The target is a DUF4160 domain-containing protein from Alphaproteobacteria.

Target sequence: MAVRALYLLPEMKPMPTVAIVAGVRIIFYWNDHSPPHFHVEFAEHRGQVSLETLELMEGSLPAAKLAAIRLWASSRQKDLLECWNKARNNEHPGMVE

Starting nanobody, numbered sequentially along the chain: QVQLVESGGGLVQAGGSLRLSCAASGRTSDIRAVGWFRQAPGKERESVAAINLILGSTHYADSVKGRFTISRDNSKNTVYLQMNSLKPEDTAVYYCAASLIALSPKPEAYDYWGQGTQVTVSS

Predicted structure:
Amino acid sequence: MAVRALYLLPEMKPMPTVAIVAGVRIIFYWNDHSPPHFHVEFAEHRGQVSLETLELMEGSLPAAKLAAIRLWASSRQKDLLECWNKARNNEHPGMVE
Amino acid sequence: QVQLVESGGGLVQAGGSLRLSCAASGRTSDIRAVGWFRQAPGKERESVAAINLILGSTHYADSVKGRFTISRDNSKNTVYLQMNSLKPEDTAVYYCAASLIALSPKPEAYDYWGQGTQVTVSS
């Protein structure tokens, strides 16, 4: 059976959430574009944060939430890069503490 | 609580090379990134090169790409800027800066700064 094709076709498969920080969901999209980044969701806000600079690349997030994310991520950059690499290769990134 | 000391500046002929060093002391385990900035008289301080000490990635200003290389020693307490093919336009005071968060081209993102070292490139 073409399990690979069935596995890849379900765009309905939830995007992996690896953490919730200050109420913000931290998400890695499957097979996302470079440069390495993660997505943040909080209420109606959506954004992309660079792994390298921890700056908001696109979208919006309340300033206090972004500050909390930047601090949280600053000590976890290697773990987050691993999540990026896994999700880019269609492997579940797991959770980040 | 981090101190940064630059060294290696001086006078050099155009086309020459210099290597700047940025030695960090104090609570150096908290440093996430180091950037080199420069400021010529009457001009704004500008980013030259930066290194993310956790991820190992580097960034360069367009004006120095291919000529300058940022690197670090194995201890990660010293960051270098190798400057090759120097031009008179590279004349400036060079500063190293450390960020406790991440790499950035913006000077305001850096928490600690060195005193600066003069680089003068004569034609």
């Amino acid at each position: 059976m073409a399990v690979r094709a069935l596995y890849l076709l379900p765009e309905m498969k939830p995007m992996p959430t690896v953490a919730i920080v200050a109420g913000v969901r931290i998400i890695f999209y499957w097979n996302d574009h470079s440069p390495p980044h993660f997505h943040v969701e909080f209420a109606e806000h959506r954004g992309q944060v660079s792994l390298e600079t921890l700056e908001l690349m696109e979208g919006s997030l309340p300033a206090a939430k972004l500050a909390a994310i930047r601090l949280w991520a600053s000590s976890r950059q290697k773990d987050l890069l691993e999540c990026w690499n896994k999700a880019r290769n269609n492997e579940h990134p797991g959770m980040v503490e | 609580q981090v101190q940064l000391v630059e060294s290696g500046g001086g006078l050099v002929q155009a086309g020459g090379s210099l290597r700047l060093s940025c030695a960090a002391s104090g609570r150096t385990s908290d440093i996430r990134a180091v950037g080199w900035f420069r400021q010529a008289p009457g001009k704004e301080r500008e980013s030259v090169a930066a290194i993310n000490l956790i991820l190992g990635s580097t960034h360069y200003a367009d004006s120095v790409k291919g000529r300058f290389t940022i690197s670090r020693d194995n201890s990660k307490n010293t960051v270098y800027l190798q400057m090759n093919s120097l031009k008179p336009e590279d004349t400036a005071v060079y500063y190293c800066a450390a960020s406790l968060i991440a790499l950035s081209p913006k000077p305001e993102a850096y928490d600690y700064w060195g005193q600066g070292t003069q680089v003068t490139v004569s034609s």

All structures and binding effects here come from computation, and none has been measured.

The first mutant is A102->F in the binder's CDR3, where the alanine rests against target loop residues T53 and L54. Its predicted binding outlook is strongly negative, so the starting design remains the parent. The mutant cannot be placed reliably on the target, probably because a phenyl ring needs more room than the loop leaves.

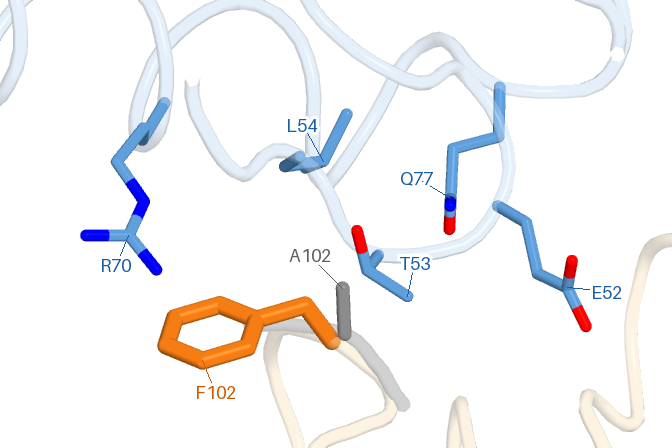
A102->F near target T53, L54 and R70, with the old side chain gray, the new one orange and target residues blue. Here and below, any dashes link polar atoms that lie close in one sampled model; the text goes by what most predictions agree on, which may be fewer bonds.

I101->G removes the neighboring CDR3 side chain, which lies against R70 and S74 on a target helix. Judged against the parent, the mutant's predicted hold is far looser. No dependable binding mode emerges. Glycine gives up the nonpolar contact and makes the backbone more flexible, and either could be costly.

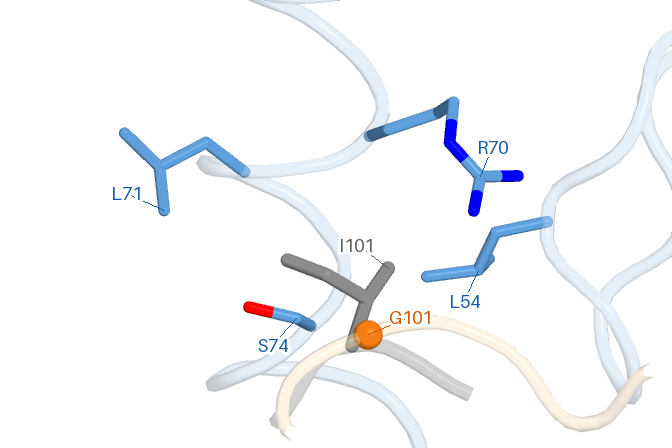
I101->G laid onto the parent's pose, with target L54, R70, L71 and S74.

A102->Q puts a polar side chain in place of the methyl group touching target T53 and L54. Engineered into the parent, it is predicted to loosen binding greatly. The mutant's position is again uncertain. Glutamine and phenylalanine share little except being larger than alanine, which points to a size limit.

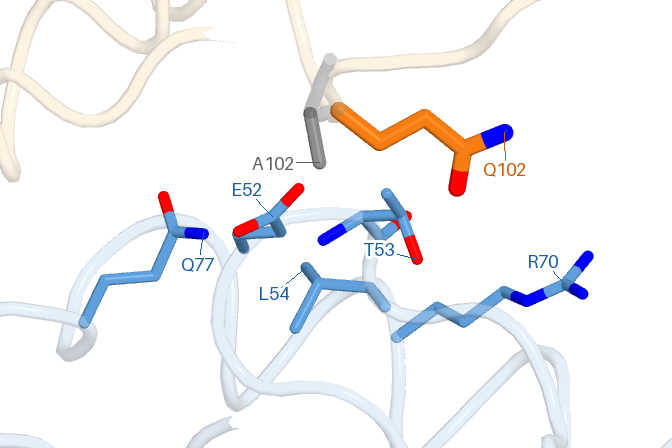
A102->Q beside target T53, L54 and R70.

I54->W + S57->D + L100->S + S104->Y changes two binder loops. In CDR2, I54 contacts target K78 and S57 hydrogen-bonds to target E52. In CDR3, L100 grazes target S74 and S104 hydrogen-bonds to target E55. The predicted effect is much weaker binding, and no trustworthy complex is obtained. An aspartate facing a glutamate could be repelled, and the aromatic rings could crowd the interface, but the causes cannot be separated.

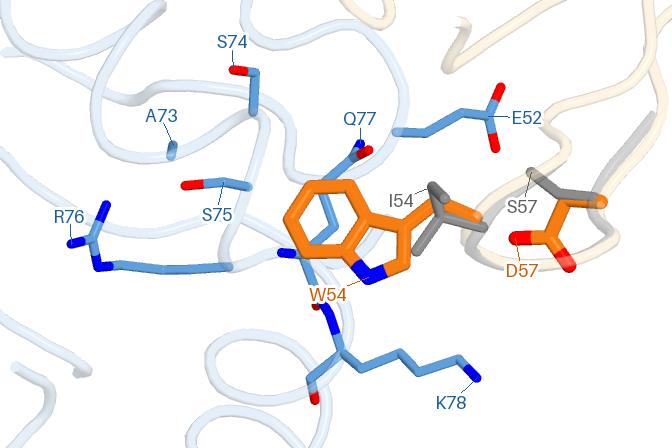
I54->W + S57->D laid onto the parent's pose, with target E52 and A73 through K78.

I101->K replaces the isoleucine on target R70 and S74 with a long, charged side chain. The predicted outlook is very unfavorable. The mutant finds no convincing placement. It loses a branched hydrophobic group, and its positive charge near the target's arginine may add to the penalty.

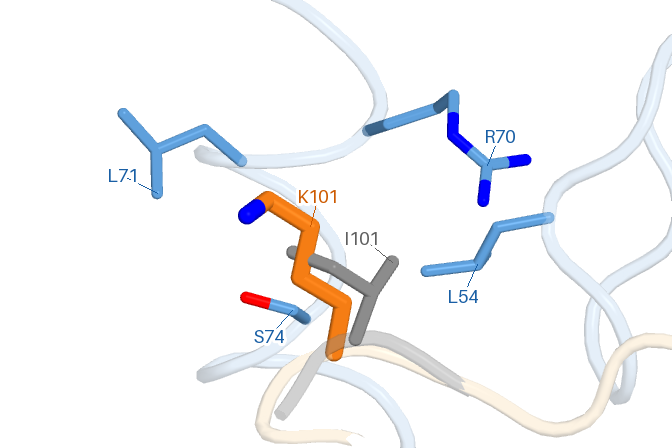
I101->K with target L54, R70, L71 and S74.

I101->Q presents a neutral amide to the same target pair, R70 and S74. Compared with the parent, the modelled grip is looser. The glutamine hydrogen-bonds to R70 and still meets S74, which may be why it does less harm than glycine or lysine. Together, the three suggest that nonpolar bulk here is worth more than a hydrogen bond.

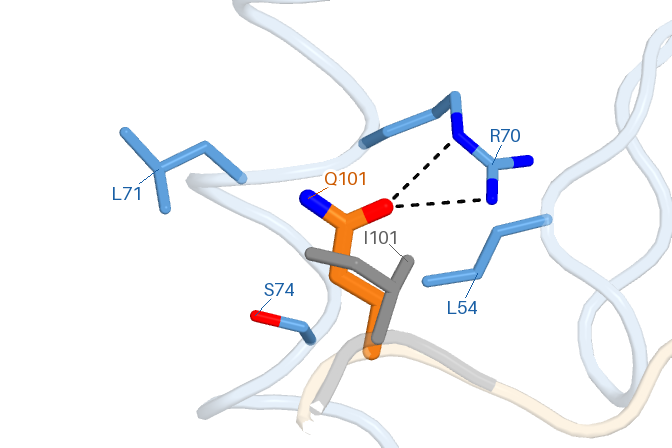
I101->Q with target L54, R70, L71 and S74.

K106->F alters a CDR3 lysine that only brushes target E55. Built into the parent, it weakens predicted binding and leaves the binding mode unresolved. So light a contact hardly explains this, though the lysine may attract the acidic target loop from a distance.

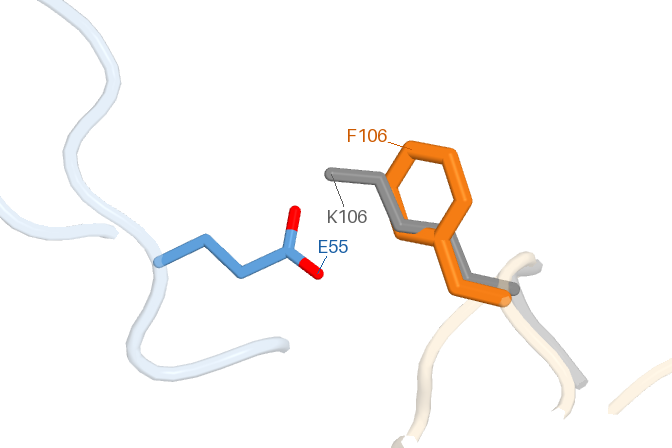
K106->F near target E55.

N52->Q lengthens a CDR2 residue that hydrogen-bonds to the backbone of target E52. Binding is predicted to get weaker. The glutamine bonds to target Q77 instead, and binder S104 loses its bond to target E55. The extra methylene may shift how the nanobody sits against the loop.

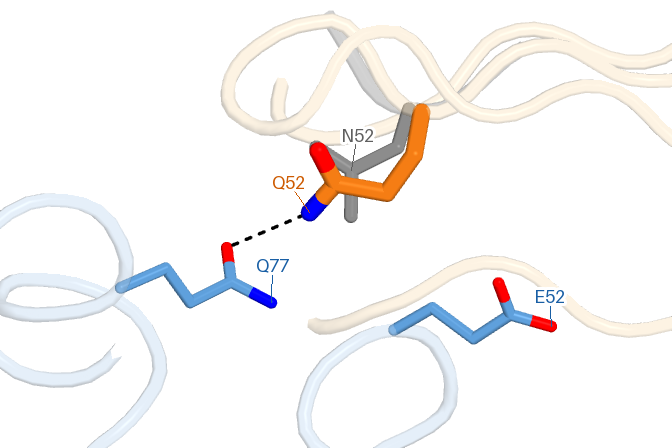
N52->Q with target E52 and Q77.

I54->L moves the branch point of the CDR2 side chain resting on target K78. The computed binding outlook is neutral, and the parent is kept. The leucine turns to target S75 and Q77, while binder L55 picks up K78 and binder R32 picks up S75. The contacts seem to be redistributed without net benefit.

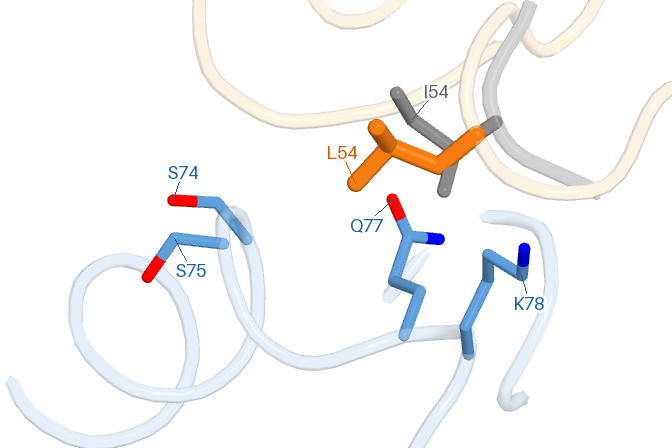
I54->L with target S74, S75, Q77 and K78.

H59->R changes a CDR2 histidine that makes no consistent contact with the target. Against the parent, the predicted hold is neither firmer nor looser, and the mutation is left behind. The arginine forms a salt bridge with target E52, and binder L103 gains contact with target E52 and T53. However, binder S57 and S104 lose their hydrogen bonds to E52 and E55, which may cancel the gain.

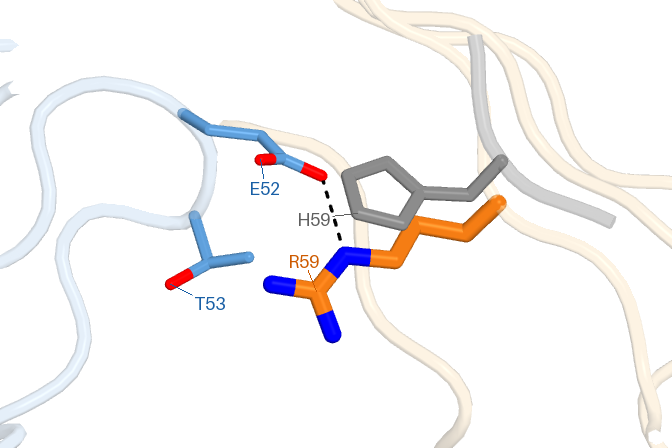
H59->R with target E52 and T53.

R32->S + I54->P + L55->Y + A102->L spans all three CDRs. Binder R32 hydrogen-bonds to the backbone of target S74, I54 touches target K78, L55 lies on target Q77 and L81, and A102 meets target T53 and L54. Introduced together, the mutations are predicted to loosen binding sharply. No reliable arrangement is found. Leucine fits the pattern of oversized residues at binder position 102, but any of the four could contribute.

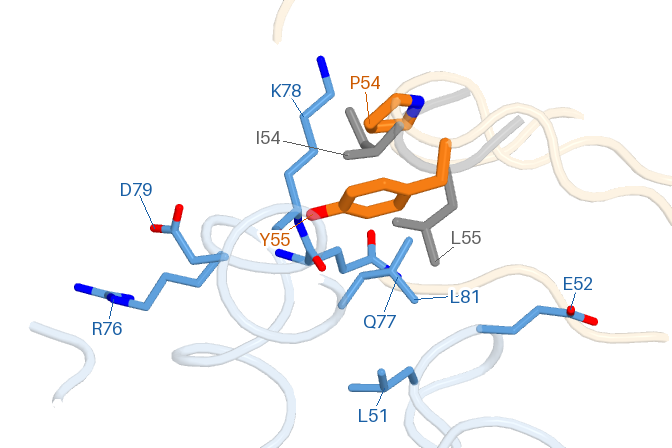
L55->Y + I54->P laid onto the parent's pose, with target residues including E52, Q77, K78 and L81.

N52->S shortens the CDR2 residue bonded to the backbone of target E52. The predicted effect is stronger binding, and this mutant becomes the parent. The serine has no lasting target contact, but binder R32 now leans on target S74 and binder L103 on target E52. Given the loss with glutamine, a smaller residue plausibly lets the surrounding loops settle better.

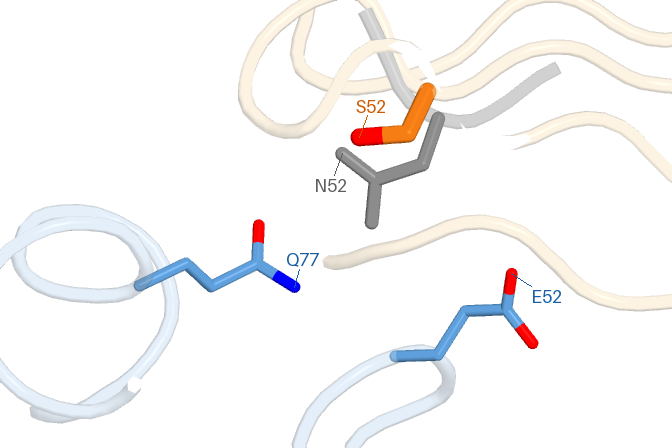
N52->S with target E52 and Q77.

L100->R swaps a CDR3 leucine that skims target S74. The predicted outlook is neutral, so the parent stays. The arginine touches S74 just as lightly, and binder R32 loses its close fit against that serine. Position 100 appears peripheral enough to accept a charge.

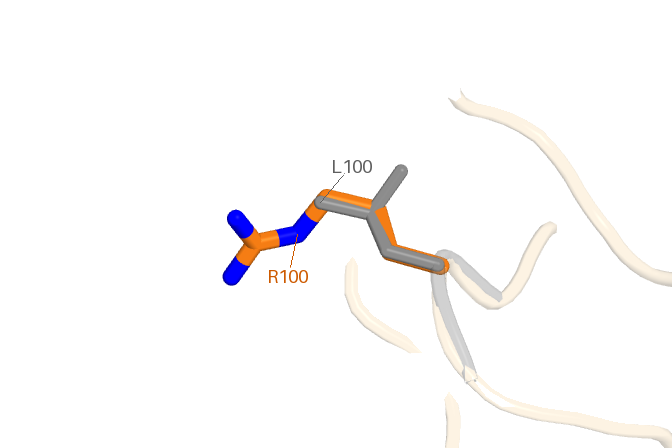
Close-up of L100->R, with no target residue near enough to be drawn.

R32->G strips the CDR1 arginine that hydrogen-bonds to the backbone of target S74 and lies along S74 and S75. Judged against the parent, the computed hold is much looser. The complex becomes ill-defined, suggesting that a long side chain here braces the binder on the helix or supports CDR1 itself.

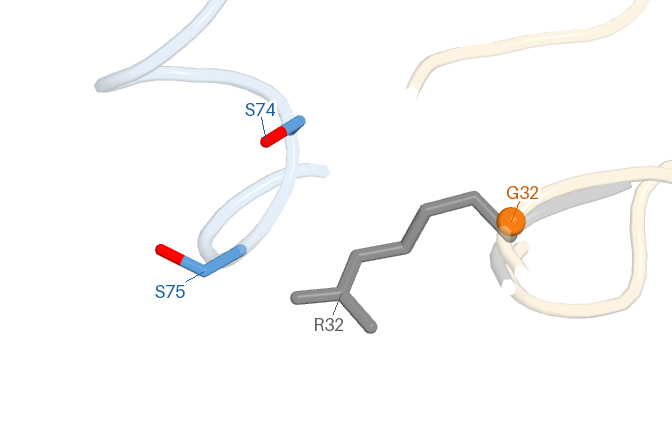
R32->G with target S74 and S75.

L103->F enlarges the CDR3 residue resting on target E52. Engineered into the parent, it loosens predicted binding. The ring touches both E52 and T53 of the target, and binder L55 also reaches E52. These added contacts do not explain the loss, though a rigid ring may fit the loop less comfortably.

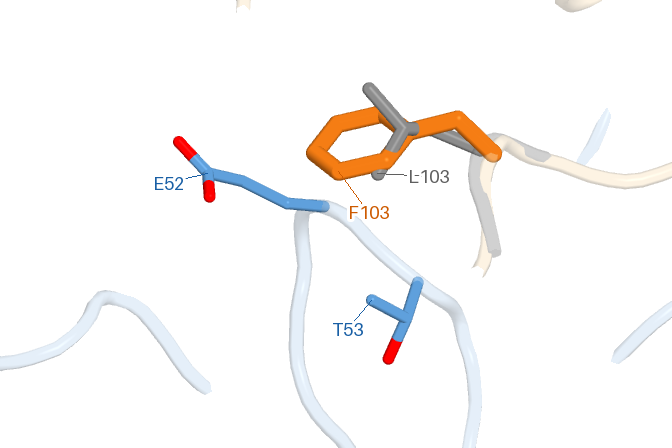
L103->F with target E52 and T53.

R32->K + I54->S + L100->R + P105->T comes next. In the parent, R32 engages target S74 and S75, I54 only grazes target Q77 and K78, L100 skims target S74, and P105 in CDR3 has no regular partner. Binding is predicted to get stronger, and all four are carried into the new parent. Binder K32 touches S74 without the backbone bond, and binder S54 lies against Q77 and hydrogen-bonds to it. R100 remains marginal and T105 unengaged. L100->R was neutral alone, but the gain cannot be assigned to any one mutation.

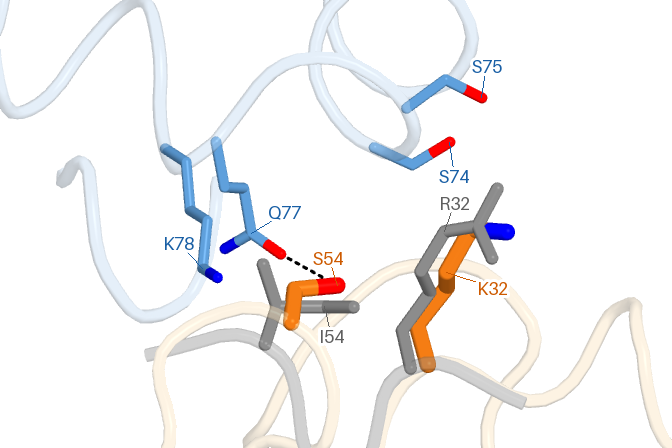
R32->K + I54->S with target S74, S75, Q77 and K78.

S54->V replaces the CDR2 serine hydrogen-bonded to target Q77 with a small hydrophobic residue. The modelled binding outlook is positive, and the mutation is kept. The valine rests against target K78, while binder K32 loses contact with target S74. A compact nonpolar group on the lysine's hydrocarbon stem may be worth more than an exposed hydrogen bond that competes with water.

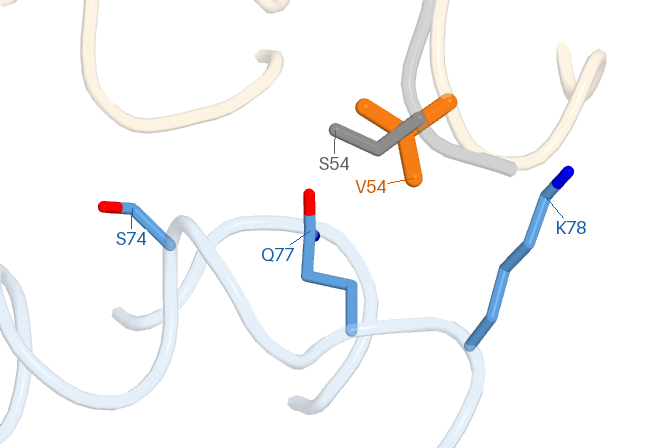
S54->V with target S74, Q77 and K78.

This last mutant is the best design overall. It differs from the start by R32->K + N52->S + I54->V + L100->R + P105->T, and is predicted to bind far better, with a confidently modelled interface.

Final sequence: QVQLVESGGGLVQAGGSLRLSCAASGRTSDIKAVGWFRQAPGKERESVAAISLVLGSTHYADSVKGRFTISRDNSKNTVYLQMNSLKPEDTAVYYCAASRIALSTKPEAYDYWGQGTQVTVSS

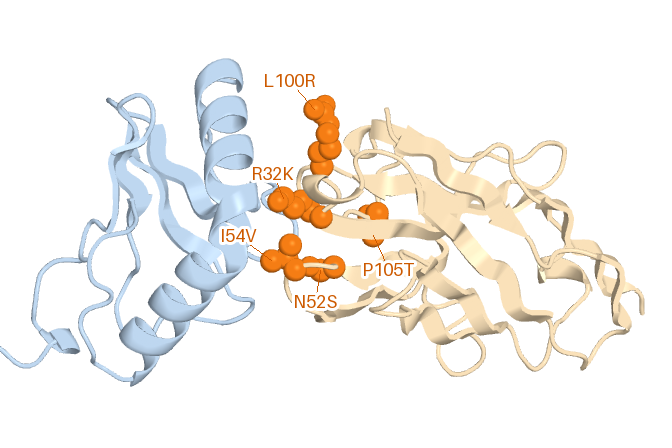
The final complex, with the target pale blue, the binder pale orange and side chains that differ from the start as orange spheres.

The predictions favor a binder that covers the target's helical surface with aliphatic side chains. Binder I101 sits on R70, L71 and S74, and none of its tested replacements matches it. Binder V54 and L55 share K78, with L55 also on Q77. At the target loop, the models favor alanine at binder position 102 against T53 and L54, and leucine at 103 against E52. Binder S57 and S104 supply hydrogen bonds to E52 and E55, though neither was tested alone, and K106 is worth keeping beside E55.

The models also prefer a small residue at binder position 52 and accept a long, basic one at 32, even though neither appears among the final contacts. They disfavor extra bulk at 102, glycine or polar residues at 101, glycine at 32, glutamine at 52, and phenylalanine at 103 or 106. A new hydrogen bond or salt bridge is not enough to improve predicted binding when it displaces contacts already in place.